# Mutational analysis of a minibinder against a bacterial cystatin domain-containing protein

The binder covered a surface of a bacterial cystatin domain-containing protein that ran from a hydrophobic stretch near the N-terminus, over a helix bearing acidic residues, to a phenylalanine on a strand and a nearby loop. All structures and binding effects described here were computed, and none was measured.

Target sequence: MKKSLIFAILLVSACQGSNGSPSAQGSGTPSPVSSPSVSETLPGGETTQDSASAQAEDIKIKAQNLLNQKYPGAGIFLTTIKRYTTQVVAGSNHRLEVEFTNSAGKTGLLHLTVFADLKGAYSLSEEDYSAVK

Starting binder, 66 residues in two helices: GLSEEEIEERSERIFMRHYNKMQKKLEDVVEEKGITDEDEYRKYYKKYGDEFVRDNLKEVRELKAQ

Co-folded model of the target and the binder:
Amino acid sequence: MKKSLIFAILLVSACQGSNGSPSAQGSGTPSPVSSPSVSETLPGGETTQDSASAQAEDIKIKAQNLLNQKYPGAGIFLTTIKRYTTQVVAGSNHRLEVEFTNSAGKTGLLHLTVFADLKGAYSLSEEDYSAVK
Amino acid sequence: GLSEEEIEERSERIFMRHYNKMQKKLEDVVEEKGITDEDEYRKYYKKYGDEFVRDNLKEVRELKAQ
Repeated sequence: MKKSLIFAILLVSACQGSNGSPSAQGSGTPSPVSSPSVSETLPGGETTQDSASAQAEDIKIKAQNLLNQKYPGAGIFLTTIKRYTTQVVAGSNHRLEVEFTNSAGKTGLLHLTVFADLKGAYSLSEEDYSAVK
Repeated sequence: GLSEEEIEERSERIFMRHYNKMQKKLEDVVEEKGITDEDEYRKYYKKYGDEFVRDNLKEVRELKAQ
């Protein structure tokens, strides 16, 4: 299959996607107090993210590639993201609740965890496809 | 009517036809436009992915209605 160039582009983008800068600490700004509780960024705490965001779609693409590797020939295709959460660990967990279809014509809902390690490598650490297919 | 096995086999062929069409469209647009930007790639991935889902599910639904 001739997918090497697109695959390479996706791998580079995935590495760049894990290139998070530290969030700027906003002190001295004339803007209103930034008062949101950031307890969602604590280890063990999950933060709900915008499921329609560019970040969510990028994680879905990474998850799609990882599922293709794990279940070759199953024809799993991820569709609508219903929920996206993140969790800070040594790296980050990206959890998706996402609809799928497969080559047998089945549709359903998957719960996936994509782990991004500190070096920006992505792996599929949790998934329930075998239970829901 | 078709057996469950025949429905699955035909569903797989339908899926792969539309999936291969989607992948070729993505490959063609990346090559044609020289896409290296993640945001631009995501735009086409979504466009062609949505087309794939619509076309595949429609045809599979028609198959199962036979």

Each round was compared with the baseline, the best design up to that point. Target residues are labelled as such, and all others belong to the binder.

## 1. V30I, Y41T and F52Q

In helix 2, Y41 lay against target L10 and F52 against target F77, while V30 in helix 1 had no stable partner. Together the mutations were predicted to weaken binding greatly, and no reliable pose emerged. The loss of aromatic packing was a plausible cause.

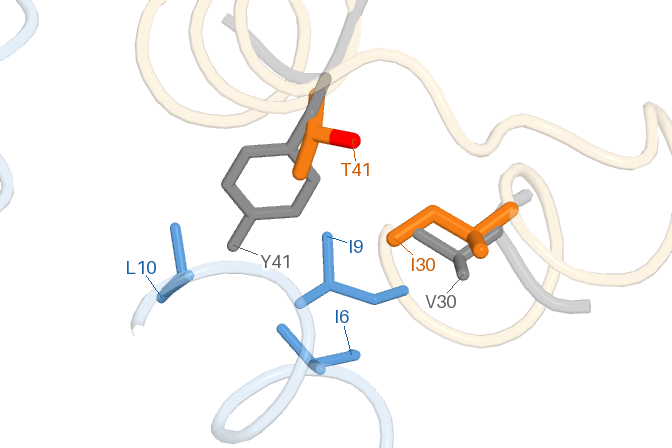
Y41T and V30I overlaid on the baseline pose near target I6, I9 and L10, with old side chains gray, new ones orange and target residues blue. Only one of the repeated predictions is pictured each time, with dashes for its possible hydrogen bonds; the discussion ignores those that don't recur across predictions.

## 2. E27D, R42K and L57I

R42 in helix 2 rested on target A54 and E57 and formed a salt bridge with target D58. L57 grazed target T101 and T107, and E27 made no lasting contact. Predicted binding weakened sharply, leaving the complex uncertain. Lysine keeps the positive charge, so arginine's reach may have mattered, although R42K was not tested alone.

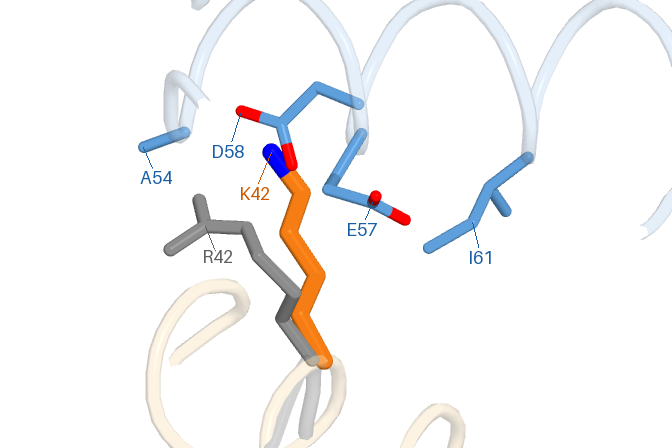
R42K overlaid on the baseline pose beside target A54, E57 and D58.

## 3. R42M, Y45R and F52S

Along helix 2, R42 paired with target D58, Y45 met target I61 and F52 met target F77. The variant was predicted to bind far more weakly and could not be placed with confidence. It probably suffered from giving up both a salt bridge and nonpolar packing.

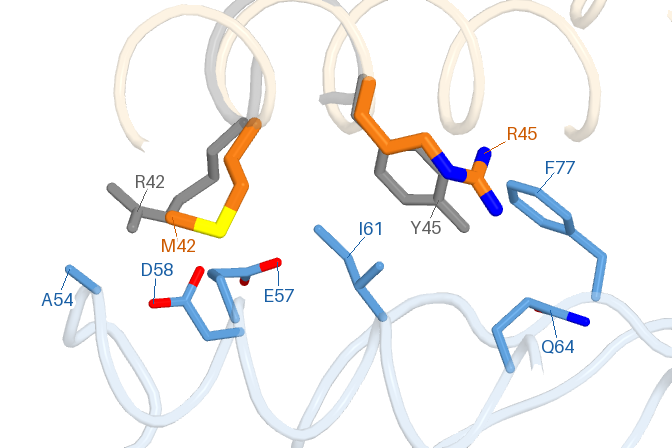
Y45R and R42M overlaid on the baseline pose near target D58 and I61.

## 4. E27I, E38L and Y41K

E38 in helix 2 touched target S13 and sat near the like charge of target D58. Y41 contacted target L10, whereas E27 had no regular partner. Modelled binding became much weaker, with no dependable pose. Any relief of repulsion may have been outweighed by placing lysine beside a hydrophobic patch.

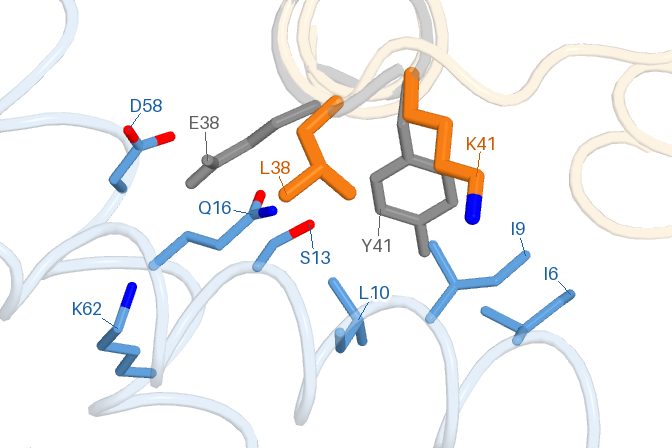
E38L and Y41K overlaid on the baseline pose near target L10, S13 and D58.

## 5. Y19T, E27I and V30I

Of these helix 1 residues, only Y19 engaged the target steadily, at target F77. The set was predicted to weaken binding severely, and the new contacts remained undefined. Threonine may have been too short to replace the tyrosine ring.

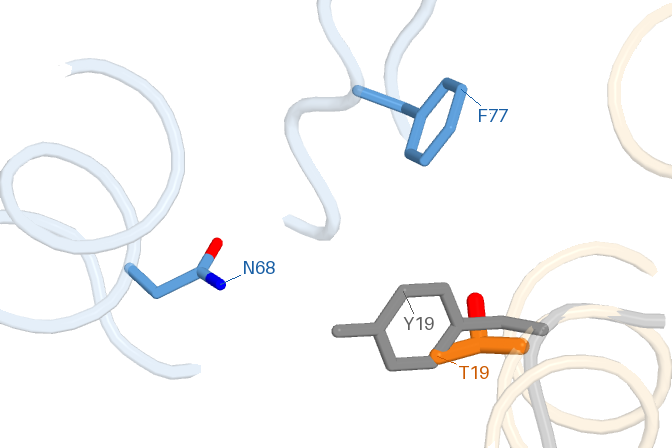
Y19T overlaid on the baseline pose beside target N68 and F77.

## 6. V29A

V29 in helix 1 had no persistent contact with the target. Shortening it was predicted to strengthen binding, and V29A entered the baseline. A29 likewise had no steady partner. The pose shifted, but the contacts did not explain the gain.

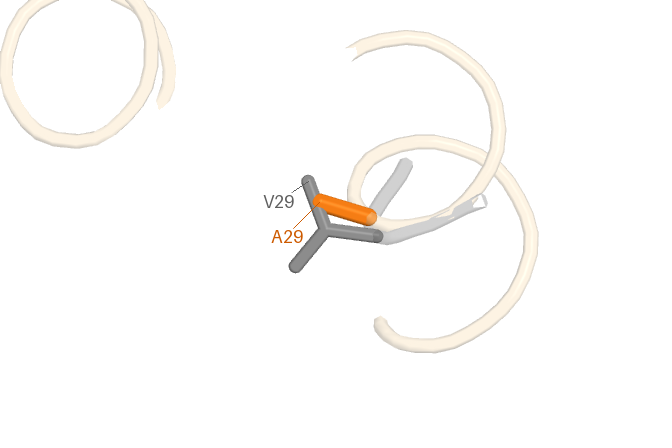
V29A, with no target residue near enough to be drawn.

## 7. E12A, F15H and E38R

In helix 1, E12 touched target S103 and shared a backbone hydrogen bond with it, while F15 nestled among target G75, F77, T101, N102 and S103. E38 lay near target D58. The prediction was for far weaker binding, without a trustworthy pose. Arginine should complement the target aspartate, so the more polar ring at position 15 was a likelier culprit.

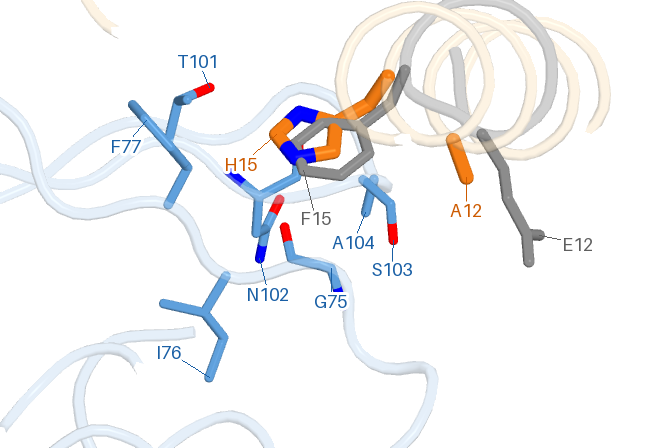
F15H and E12A overlaid on the baseline pose near target G75, F77 and S103.

## 8. Q23M, K24S and N56F

N56 in helix 2 only brushed target T101. In helix 1, Q23 contacted target K2 and K24 had no stable partner. These mutations were predicted to strengthen binding, and all three were carried forward.

F56 settled against target T101, S103 and G105, while M23 and S24 made no steady contact. As the pose shifted, S11 gained a hydrogen bond to the backbone of target S103, Y19 gained one to target N68, and F15 reached target I76. E12 lost its backbone bond, and Y41 lost contact with target I9. The new ring, spread over the strand and loop, probably contributed, but its effect was not isolated.

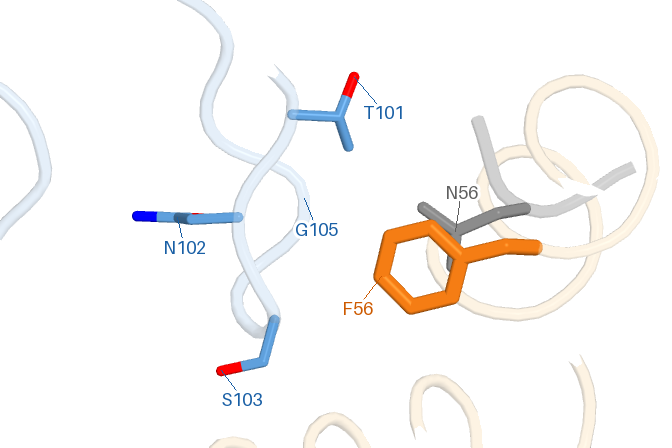
N56F with target T101, N102, S103 and G105.

## 9. E38V

E38 still sat close to the negative charge of target D58. Valine there was predicted to weaken binding. V38 met target A54, and in the altered pose E12, Y19 and R42 reached target P72, Q64 and A52, respectively. However, F15 left target F77 and N102, and S11 lost its bond to target S103. These distant losses seem to have cost more than removing the repulsion gained.

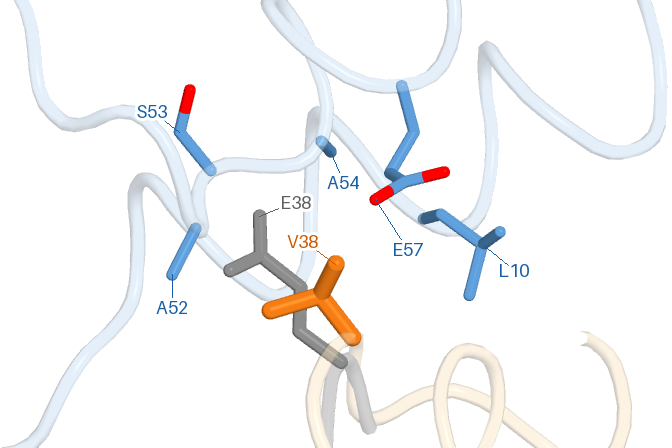
E38V near target A52, S53 and A54, with the old binder overlaid on the new pose.

## 10. F56I, L57V and K64R

Late in helix 2, F56 covered target T101, S103 and G105, L57 adjoined target T101 and G105, and K64 hydrogen-bonded to the backbone of target A104. Computed binding weakened drastically, and no pose was secure. The smaller, β-branched side chains may have covered this surface poorly or destabilized the helix.

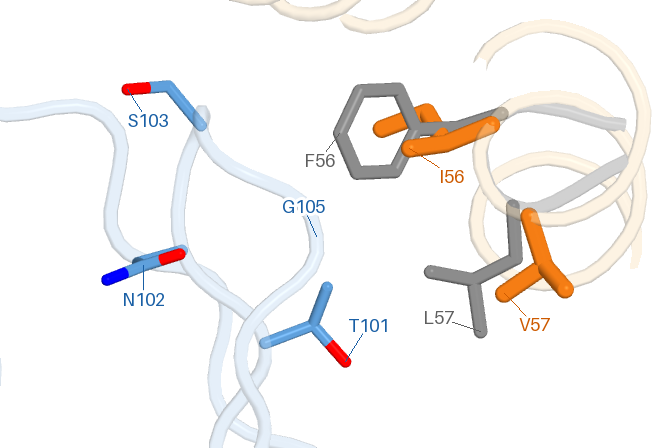
F56I and L57V overlaid on the baseline pose near target T101, S103 and G105.

## 11. F15Q, R42V and F52M

F15 lay among target G75, I76, F77, N102 and S103, F52 also touched target F77, and R42 paired with target D58. Replacing them was predicted to weaken binding greatly. No credible complex resulted, plausibly because aromatic packing and the salt bridge were removed together.

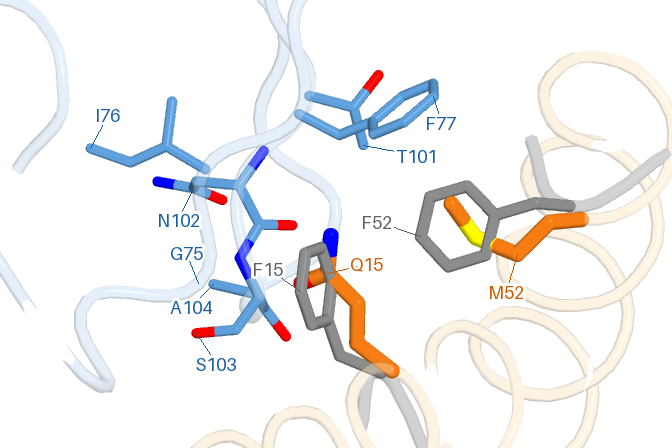
F15Q and F52M overlaid on the baseline pose near target I76, F77 and N102.

## 12. E12D, R42M and Y45I

E12 touched target S103, while R42 and Y45 held the target helix at target A54, E57, D58 and I61. Much weaker binding was predicted, with the binder's position unresolved. Methionine cannot form a salt bridge and isoleucine is shorter than tyrosine, so the hold on that helix may have failed.

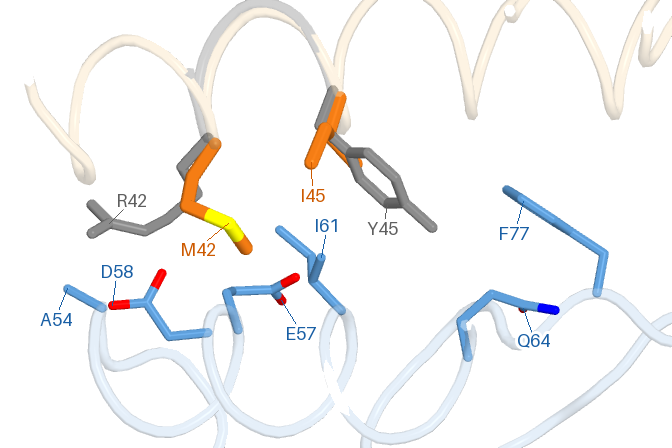
R42M and Y45I overlaid on the baseline pose near target A54, D58 and I61.

## 13. S11R, R42K and G49L

S11 in helix 1 bonded to the backbone of target S103, R42 paired with target D58, and G49 in helix 2 skimmed target F77. The combination weakened predicted binding by a wide margin and gave no reliable pose. Crowding at positions 11 or 49, or lysine's shorter reach, could have been responsible.

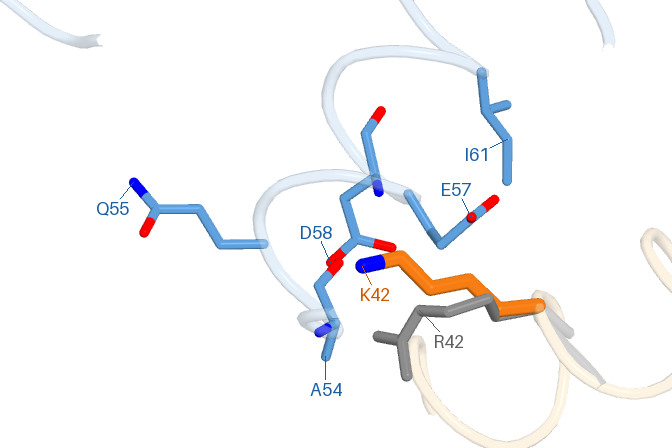
R42K overlaid on the baseline pose beside target A54, E57 and D58.

## 14. F56Y

F56 rested on target T101, S103 and G105. Adding a hydroxyl was predicted to leave binding essentially unchanged, so the baseline kept phenylalanine.

Y56 stayed against target T101 and hydrogen-bonded to the backbones of target N102 and G105. In the shifted pose, E8 met target A104, V53 met target T79, and E12 regained its backbone bond with target S103. Meanwhile, F15, Y19 and L57 lost their links to target I76, N68 and T101, respectively. Gains and losses apparently cancelled.

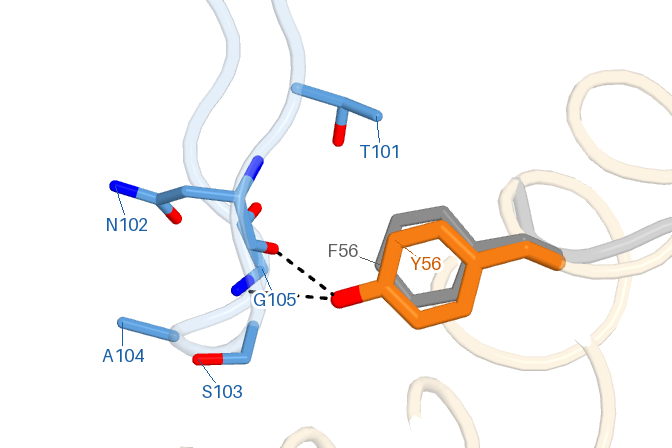
F56Y near target T101, N102 and G105, with the old binder overlaid on the new pose.

## 15. G49Y

G49 made only glancing contact with target F77. This single mutation was predicted to weaken binding severely, leaving no dependable pose. Glycine probably left room for the target's ring, which a bulky tyrosine would obstruct.

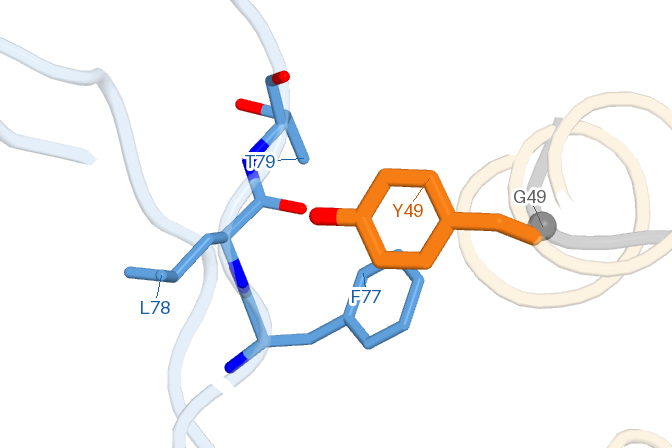
G49Y overlaid on the baseline pose beside target F77, L78 and T79.

## 16. G49D, F52W and L57Q

G49 bordered target F77, F52 pressed against it, and L57 contacted target T101 and G105. Modelled binding was far weaker, and the new contacts could not be assigned. A charge or a larger ring beside target F77 may have disrupted packing, as might a polar residue at position 57.

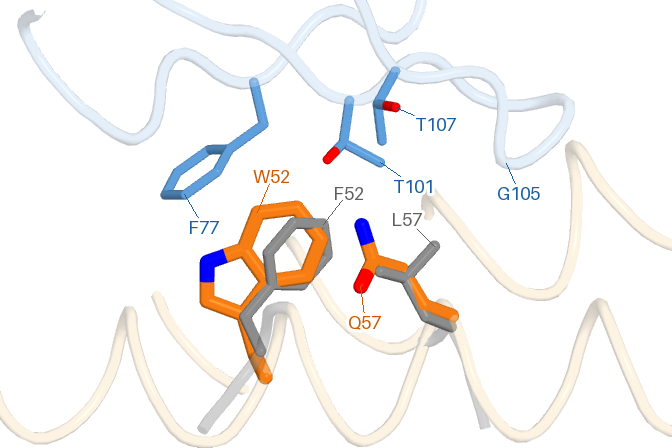
L57Q and F52W overlaid on the baseline pose near target F77, T101 and G105.

## 17. E12D, M16Q and E38P

E12 leaned on target S103, M16 in helix 1 had no consistent partner, and E38 remained near target D58. The mutations were predicted to strengthen binding, and all three joined the baseline.

D12 hydrogen-bonded to target S103, P38 lightly touched target L11, and Q16 had no steady contact. The new bond may have helped, as may removing the repulsion without the rearrangement seen with valine. Neither effect was isolated, and E12D had also appeared in the unfavorable combination of round 12.

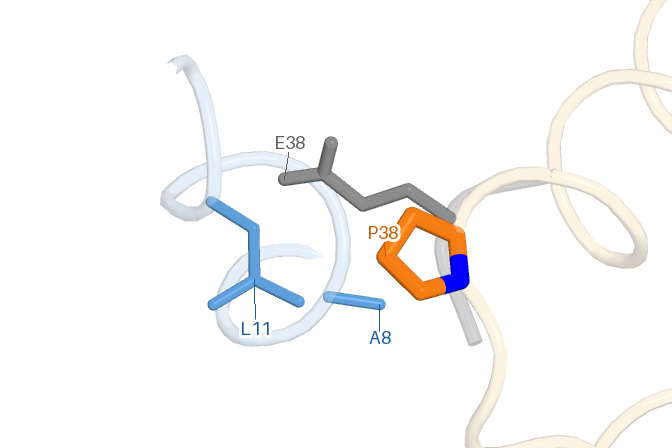
E38P near target A8 and L11, with the old binder overlaid on the new pose.

## 18. F15Q, E31Q and F52I

F15 spanned target G75, I76, F77, N102 and S103, and F52 flanked target F77. E31 in helix 1 made no lasting contact. Predicted binding fell steeply, with no convincing pose. As in round 11, losing the rings around target F77 was a likely cause.

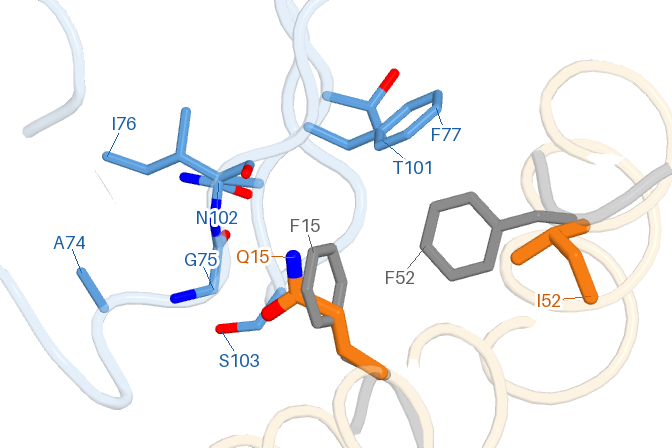
F15Q and F52I overlaid on the baseline pose near target G75, F77 and S103.

## The final design and the target's preferences

The best design came from round 17 and carried E12D, M16Q, Q23M, K24S, V29A, E38P and N56F. It was predicted to bind far more strongly than the starting binder, through a confidently modelled interface.

Final sequence: GLSEEEIEERSDRIFQRHYNKMMSKLEDAVEEKGITDPDEYRKYYKKYGDEFVRDFLKEVRELKAQ

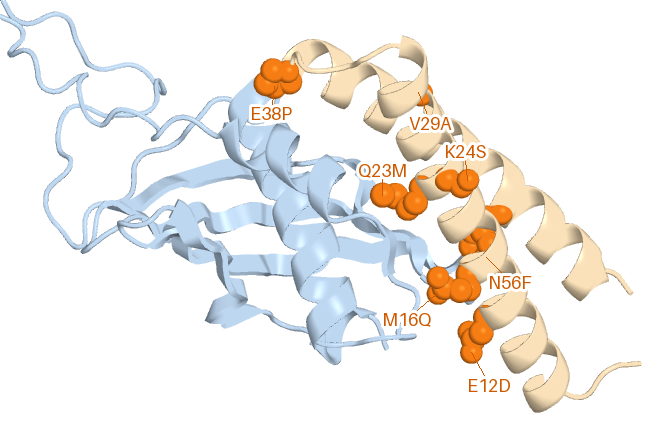
The final complex, with the target pale blue, the binder pale orange and side chains that differ from the start as orange spheres.

The predictions favored a nonpolar enclosure for target F77, built from F15, Y19, M22, F52 and V53, with glycine at position 49 apparently leaving room. Between target T101 and G105, they favored phenylalanine or tyrosine at position 56, alongside L57. Polar groups bordered this packing: S11 and D12 bonded to target S103, K64 to the backbone of target A104, and Y19 to target N68. On the target's helices, the preferred design kept R42 paired with target D58, Y45 against target I61 and Y41 against target I9.

The clearest changes to avoid were a bulky ring at position 49 and, less severely, valine at position 38, where the best design had proline. Every variant that replaced F15, Y19, Y41, R42, Y45 or F52 was also predicted to bind far more weakly. Those replacements always came with other mutations, so the predictions favored preserving the aromatic residues and the arginine as a group, without establishing the share of each.